Q: The target is a rhodanese domain-containing protein from Cyanobacteriota, and the binder is an 87-residue minibinder.

Target sequence: MIIIPEPLKSQSRVFDLKKRLDWGEPAFTLIDVRSREAFNSSHITGAVSLVLAELVERALFNLELVRDIYVYGSNDEETATAVDLLIKAGYQNVAVLLGGLAAWKGAGFPIEGNSTVVA

Starting binder: MKALEEFIKILESMGNEEFLRQFKLDFRRYRRRLKEFKPEEIEEKREFKEYYLNKTWEFLRSHFKRFGYSKDFAEDVYKDLKKAVFQ

Predicted structure:
């Protein structure tokens, strides 16, 4: 019997997300709400760049309301703001990724970017 | 695979970049995970394929409904997806 990864938690650690990625779970999205420039420099592998100002409109165009969404910004406060906007827009399963890119890097997990070698 | 390939071309032409990127990324991760099953995990592997197909189809159904794809086209895409998943 296959073991399904734990469901999305509203406050998720980078280890929680990594487990779902390694398991191969489909139909969840990781959103980076930082500036486009910050994203291009380096970001979590597989993240989508949707800056805060365009977040809700772009999400509604591309992503179903029931989709599991992980969000990270420049800090946990910006991340919480983005999550609140998505919840108000009707998204049902939205999580803060605690510590964002810094925590992901600190755990040694792979990143992408213009001048970054994937760890 | 004609319907699935056509769907991908439509997504590209419409500018649904984030949708297409997520779809491709999910499938790449699926293929990688399939290689990690042990030979004795026959039932677990089958359950994983079924789970992947069902979750991915919910994602696609939502998109088809939102953008007004015909039921016949959506069904053809589903048949192609199922073949790709169970290959």
């Amino acid at each position: 019997m296959i073991i399904i990864p734990e469901p999305l938690k509203s406050q998720s650690r980078v280890f929680d997300l990594k487990k779902r990625l390694d398991w191969g779970e489909p139909a969840f999205t990781l959103i980076d709400v930082r500036s486009r420039e910050a994203f291009n420099s380096s970001h979590i592998t597989g993240a989508v760049s949707l800056v805060l100002a365009e977040l809700v409109e772009r999400a509604l165009f591309n992503l179903e309301l029931v989709r599991d969404i992980y969000v990270y910004g420049s800090n946990d406060e910006e991340t919480a703001t983005a999550v609140d906007l998505l919840i108000k827009a009707g998204y049902q399963n939205v999580a803060v990724l605690l510590g964002g890119l810094a925590a992901w890097k600190g755990a040694g997990f792979p990143i992408e970017g213009n001048s970054t070698v994937v760890a | 695979m004609k319907a699935l390939e056509e769907f991908i071309k439509i997504l590209e032409s419409m500018g649904n970049e984030e949708f297409l990127r997520q779809f491709k990324l999910d499938f790449r991760r699926y293929r990688r995970r399939l290689k990690e099953f042990k030979p004795e995990e026959i039932e677990e592997k089958r359950e994983f394929k079924e789970y992947y197909l069902n979750k991915t189809w919910e994602f696609l159904r939502s998109h088809f409904k939102r953008f007004g794809y015909s039921k016949d086209f959506a069904e053809d895409v589903y048949k192609d997806l199922k073949k790709a998943v169970f290959q």

Where do they meet?

A: The binder's second and third helices lie across the target's N-terminus, its stretch from Leu21 to Thr29, and patches around Val48 and Phe61. The structures and effects on binding discussed here are a model's predictions, presumably reasonable, but never measured.

Q: Each step changes the binder in the working design, the best so far. What about Glu47→Ala with Arg66→Lys? Glu47 touches target Met1 and Ile2, and Arg66 hydrogen-bonds to target Leu60's backbone.

A: The pair ranks worse and is dropped. Ala47 touches target Ile3 instead, while Lys66 bonds to the backbone of Leu60 and Phe61. Losing the N-terminal contacts may be the cost, though either change could be responsible.

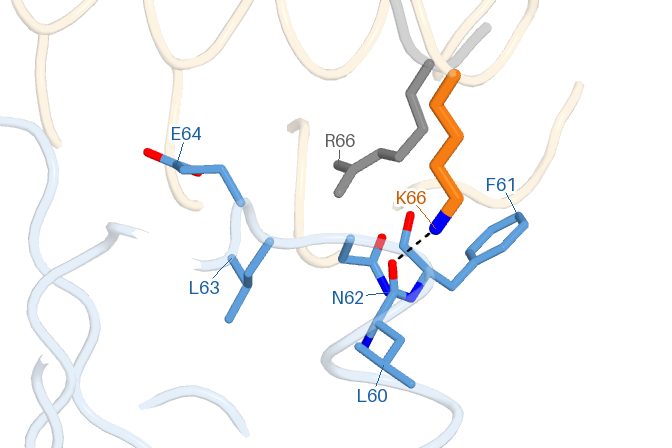
Arg66→Lys near target Leu60 and Phe61, with the old side chain gray, the new one orange and target residues blue. Here and below, any dashes link polar atoms that lie close in one sampled model; only those that persist from model to model count as bonds in the text.

Q: And Tyr52→Phe, where the tyrosine rests on target Pro26?

A: It ranks about the same, so Tyr52 stays. Phenylalanine also rests on Pro26, suggesting that the hydroxyl adds little.

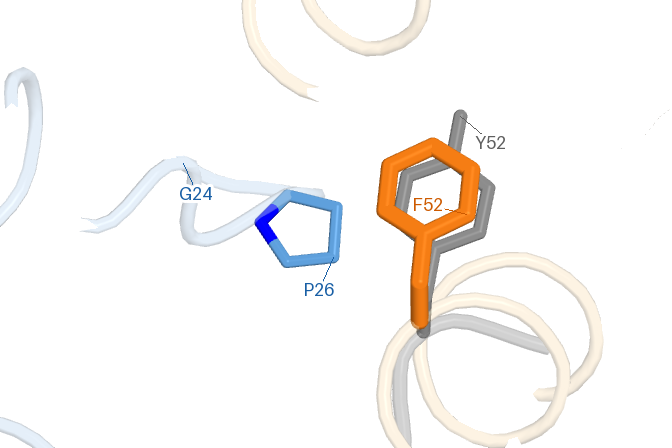
Tyr52→Phe beside target Gly24 and Pro26.

Q: Arg29 lies against target Leu21. How does Arg29→Met fare?

A: Worse, and Arg29 is retained. Methionine only grazes target Leu21 and Gly24, perhaps because it lacks arginine's reach.

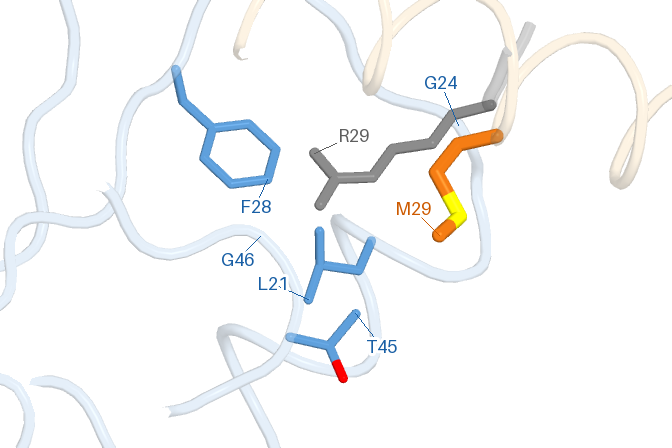
Arg29→Met near target Leu21 and Gly24.

Q: What of Asn16→Gln with Gln22→Glu? Asn16 touches target Phe61, and Gln22 touches and hydrogen-bonds to target Thr29.

A: This ranks better and becomes the working design. Both keep their contacts. The longer Gln16 adds a hydrogen bond to Phe61's backbone, and Glu22 adds a salt bridge to target Arg67. Either could explain the gain.

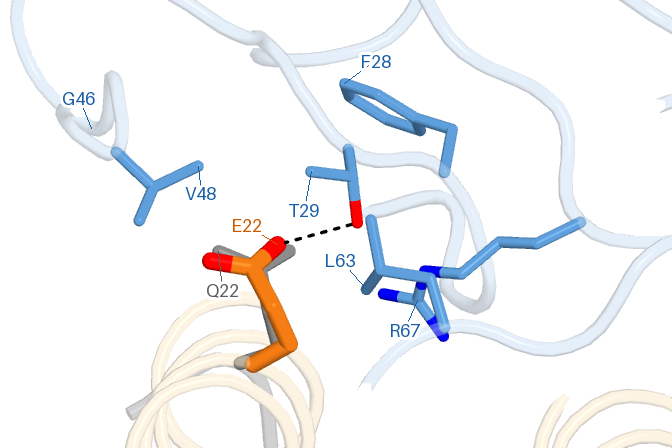
Gln22→Glu near target Thr29 and Arg67.

Q: Then Phe19→Asp with Glu47→Val? Phe19 touches target Asn62 and bonds to it through the backbone, while Glu47 holds target Met1 and Ile2.

A: The ranking is far worse, so neither is kept. The model cannot place this binder reliably. Replacing a large hydrophobic ring with a charge could unsettle the fold, and valine is a mediocre helix former.

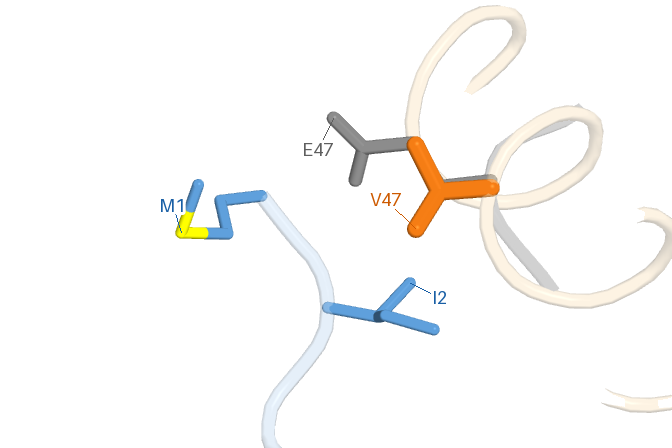
Glu47→Val by target Met1 and Ile2, with the variant laid onto the earlier design's pose.

Q: Lys55 started out against target Pro26, and Phe67 meets target Phe61. What follows from Lys55→Pro with Phe67→Tyr?

A: A design that ranks far worse, has no dependable pose and is discarded. Proline may break the third helix, but the tyrosine's effect cannot be separated out.

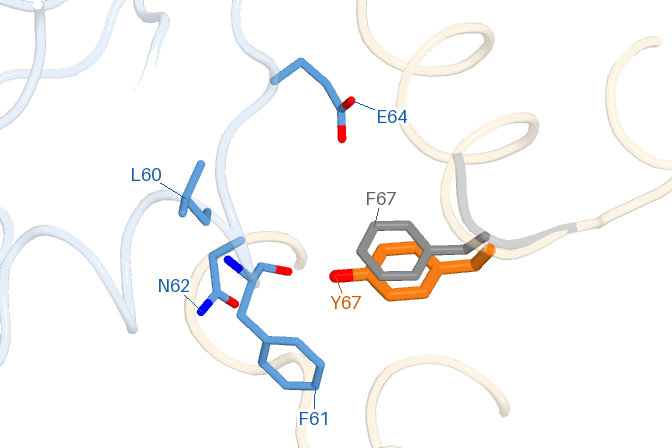
Phe67→Tyr near target Phe61, with the variant overlaid on the earlier design's pose.

Q: Consider Tyr51→His with Ser62→Ala. Tyr51 sits against target Ile4 and Trp23 and hydrogen-bonds to Glu25. Ser62 touches and bonds to target Glu64.

A: Together they rank worse and are set aside. His51 keeps the same partners, while Ala62 touches Glu64 without the bond. The smaller ring or the missing serine hydroxyl could be the cause.

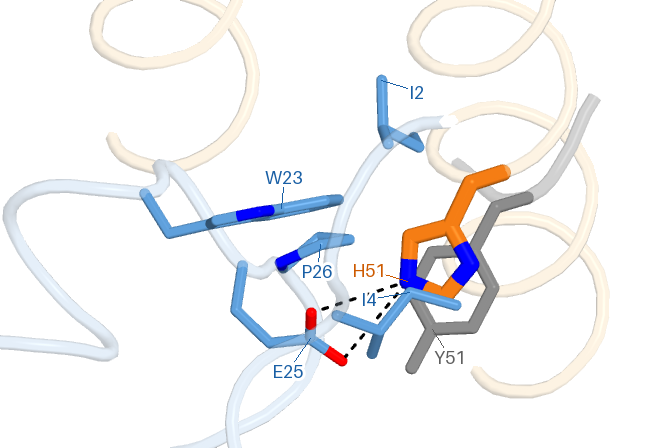
Tyr51→His among target Ile4, Trp23 and Glu25.

Q: What does Arg33→Lys do, given that Arg33 leans on target Trp23?

A: It ranks worse, so arginine remains. Lysine still touches Trp23, leaving the contacts uninformative. Arginine's flat guanidinium group may suit the indole ring better.

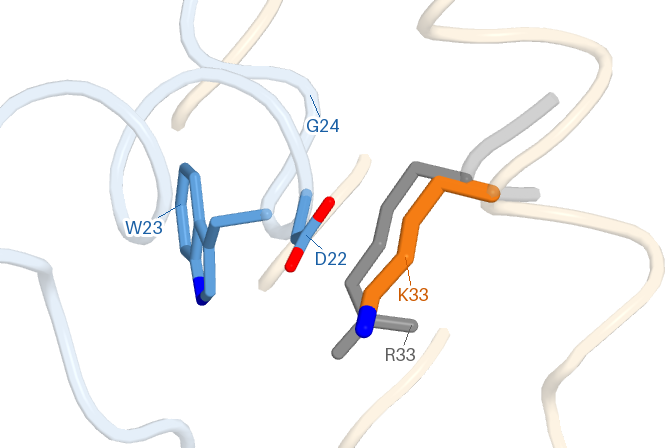
Arg33→Lys beside target Trp23.

Q: How about Leu25→Glu with Tyr51→Gly? Leu25 brushes target Gly46, and Tyr51 spans target Ile4, Trp23 and Glu25.

A: Far worse, with no trustworthy placement, and both are rejected. Glycine removes the whole ring and tends to loosen helices, though the new charge at 25 may contribute.

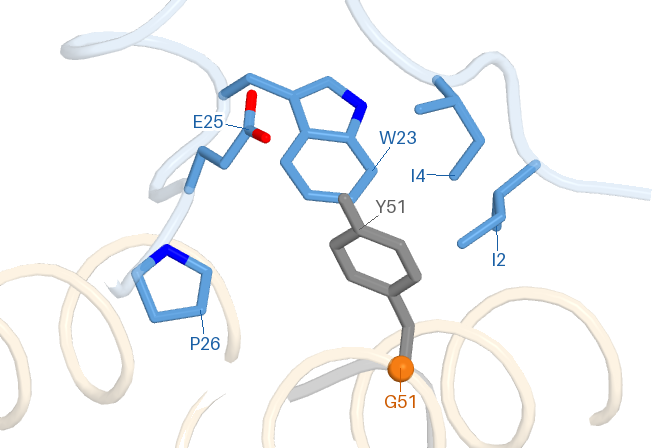
Tyr51→Gly near target Ile4, Trp23 and Glu25, with the variant laid onto the earlier design's pose.

Q: And Tyr51→Leu alone, facing those same target residues?

A: That also ranks far worse and gives no reliable pose. Tyr51 stays. Hydrophobicity alone seems insufficient here, since leucine offers neither a flat ring for Trp23 nor a hydrogen bond for Glu25.

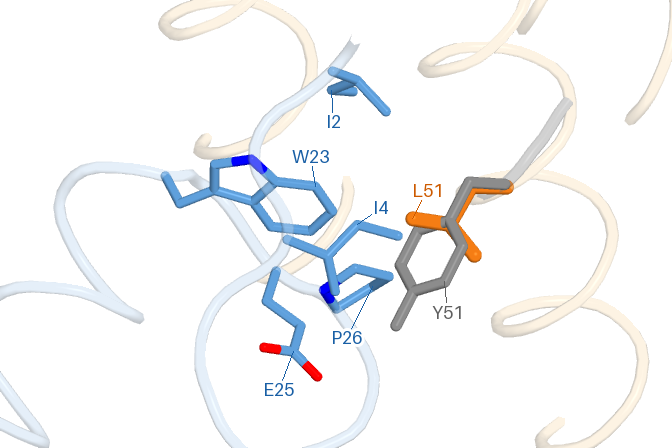
Tyr51→Leu near target Ile4, Trp23 and Glu25.

Q: Phe48 contacts target Trp23, and Phe67 contacts target Phe61. What happens with Phe48→Leu and Phe67→Met?

A: The design falls far down the ranking and is abandoned. Leu48 still meets Trp23, but Met67 finds no lasting partner. Each change removes a pairing of aromatic rings, and either loss could matter.

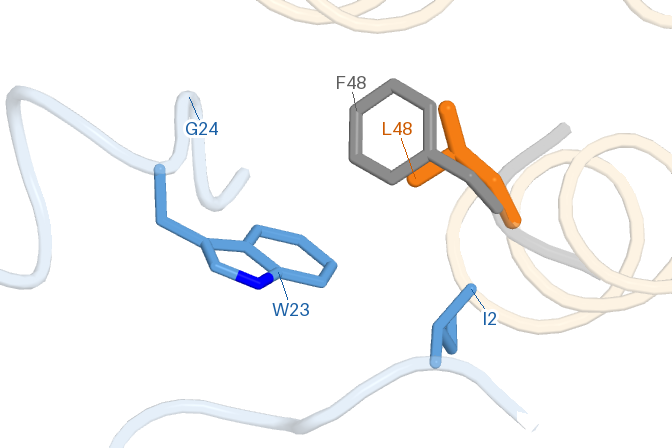
Phe48→Leu near target Ile2 and Trp23.

Q: Take Glu44→Leu with Tyr52→Val. Glu44 touches target Ile2, and Tyr52 covers target Pro26.

A: They rank far worse and are not adopted. Both contacts survive, although binder Glu47 loses its packing against Ile2. Since phenylalanine is tolerated at 52, Pro26 may want a ring, but Leu44 could also be at fault.

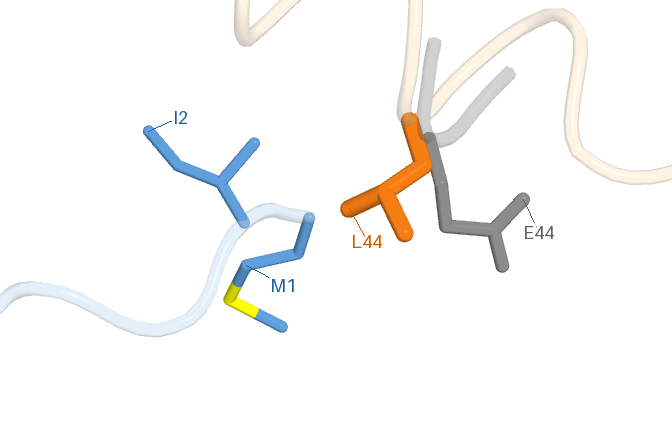
Glu44→Leu beside target Met1 and Ile2.

Q: What about Glu18→Ile? Glu18 touches target Val48, Leu50 and Asn62, hydrogen-bonds to Asn62 and forms a salt bridge with Arg58.

A: It ranks better, and Ile18 joins the working design. The salt bridge and side-chain hydrogen bond disappear, while the packing and the backbone bond to Asn62 remain. Val48 and Leu50 form a greasy patch that probably prefers a nonpolar neighbor to a carboxylate.

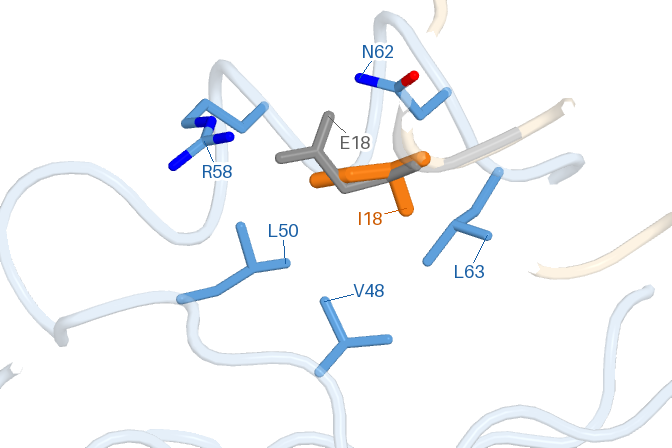
Glu18→Ile among target Val48, Leu50, Arg58 and Asn62.

Q: And Glu22→Asn with Asp26→His? Glu22 bonds to target Thr29, Asp26 touches target Pro26 and bonds to Ala27's backbone, and both form salt bridges with target Arg67.

A: This pair ranks far worse and is left behind. Asn22 bonds to Thr29, Arg67 and the backbone of target Phe28. His26 touches Pro26 and Phe28 and bonds to the Glu25 and Phe28 backbone. Both salt bridges vanish, and binder Gln16 and Phe19 lose contacts with target Phe61 and Asn62, so the new bonds may come at the price of a shifted helix.

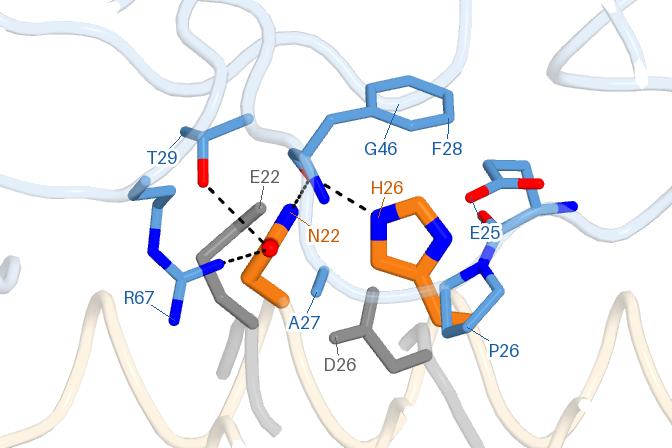
Glu22→Asn and Asp26→His along target Glu25 to Thr29 and near Arg67.

Q: What if the only change is Glu22→Gln, at that contact with target Thr29 and Arg67?

A: The ranking barely moves, and Glu22 stays. Glutamine keeps the Thr29 contacts, while neither it nor binder Asp26 forms a salt bridge with Arg67. Those bridges look dispensable, which hints that Gln16 supplied the earlier gain.

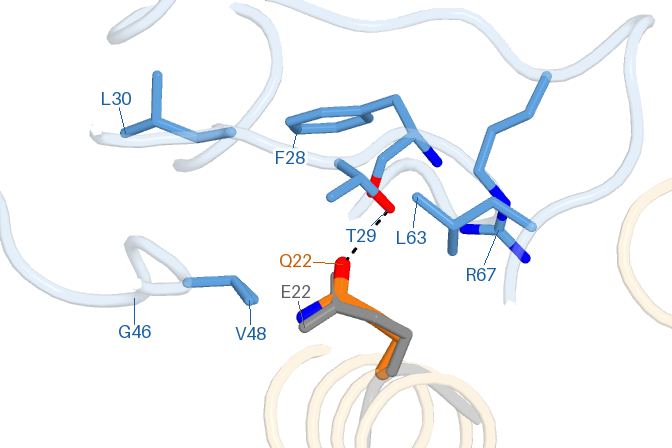
Glu22→Gln near target Thr29 and Arg67.

Q: Arg32 hydrogen-bonds to target Leu21's backbone, and Lys55 skims target Pro26 and Ala27. How do Arg32→Lys and Lys55→Gly do?

A: They rank far worse, so the originals stand. Neither new residue holds a steady contact. Lysine may fall short of the Leu21 backbone, and glycine may weaken the third helix.

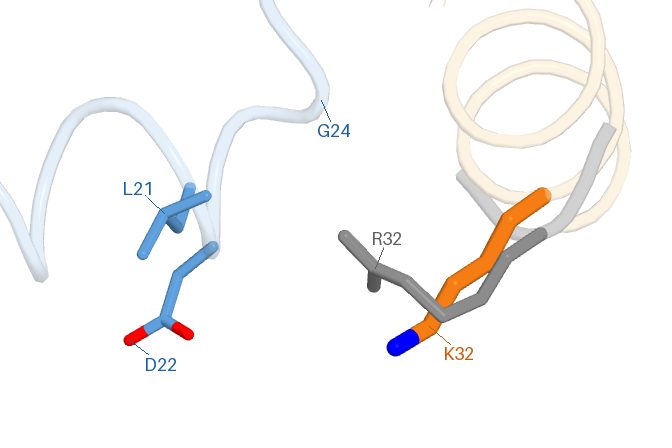
Arg32→Lys near target Leu21.

Q: What of Arg21→Asn with Phe48→Pro? Arg21 bonds to target Ala47's backbone and touches Val48, while Phe48 meets target Trp23 and Gly24.

A: Far worse, and neither carries forward. Both positions lose steady contact, and binder Glu44 and Glu47 lose some packing on the target's N-terminus. Asparagine is probably too short, and proline probably distorts the helix.

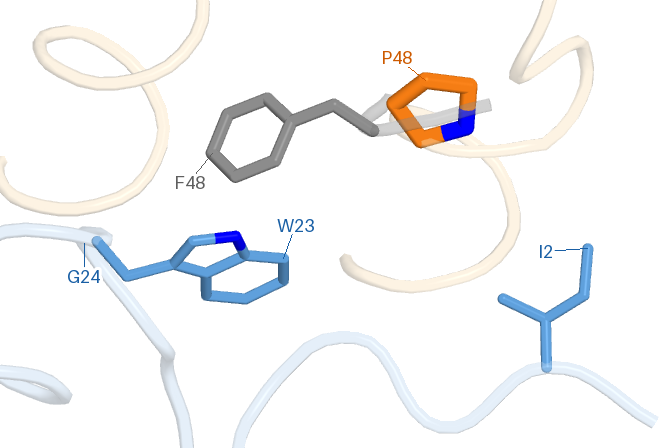
Phe48→Pro near target Trp23 and Gly24.

Q: And Lys49→Arg with Phe59→Val? Lys49 has no steady partner, while Phe59 touches target Ala27, Glu64, Val66 and Arg67.

A: The pair ranks better and becomes the working design. Arg49 also stays clear of the target, and Val59 keeps only Ala27 and Glu64. Binder Glu44 gains a bond to target Met1's backbone, while the Arg67 salt bridges and binder Ser62's bond to Glu64 go. These contacts do not readily explain the gain, and neither change can claim it alone.

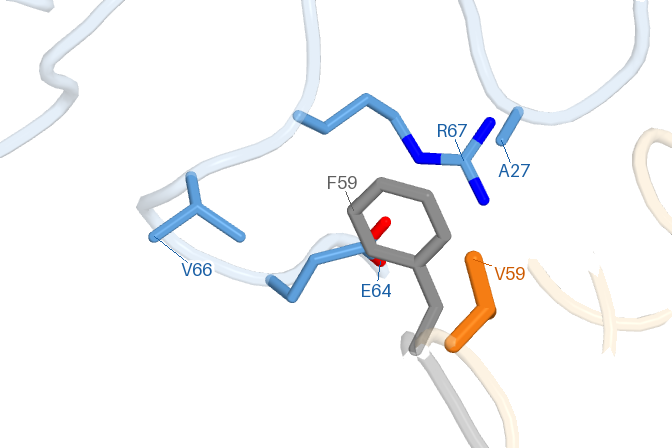
Phe59→Val among target Ala27, Glu64, Val66 and Arg67.

Q: Which design is best overall?

A: That one, carrying Asn16→Gln, Glu18→Ile, Gln22→Glu, Lys49→Arg and Phe59→Val. It ranks far better than the start, and its interface is predicted with confidence.

Final binder: MKALEEFIKILESMGQEIFLREFKLDFRRYRRRLKEFKPEEIEEKREFREYYLNKTWEVLRSHFKRFGYSKDFAEDVYKDLKKAVFQ

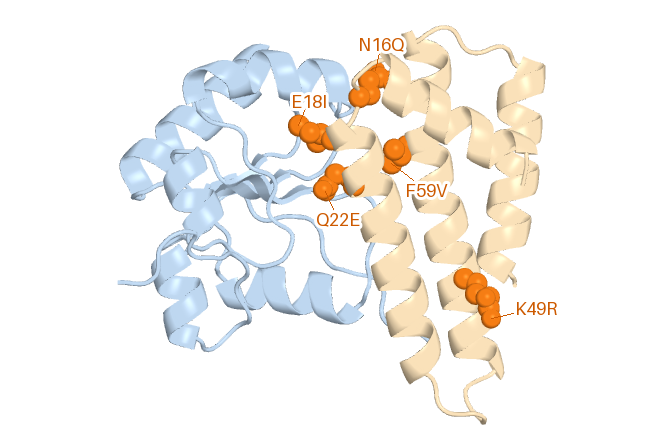
The final complex, with the target pale blue, the binder pale orange and side chains that differ from the start as orange spheres.

Q: So what does this target want from a binder?

A: The predictions favor aromatic and arginine side chains around the target's Leu21 to Pro26. On the binder, that means Tyr51 against Ile4, Trp23 and Glu25, tyrosine or phenylalanine at 52 over Pro26, Arg29 on Leu21 and Arg33 on Trp23. They also favor nonpolar Ile18 on target Val48 and Leu50, and accept glutamate or glutamine at 22 for target Thr29.

Evidence from paired changes is less certain. It supports binder Gln16 and Phe67 at target Phe61, Phe48 at Trp23, Asp26 at Ala27, Arg21 and Arg32 reaching the target's backbone, and Glu44 and Glu47 at its N-terminus. Valine suffices at 59, at least alongside Arg49.

The predictions argue against replacing Tyr51 with an aliphatic residue, swapping out the contacting arginines, or putting proline or glycine in the third helix. Salt bridges to target Arg58 and Arg67 appear optional, since the best-ranked design has neither.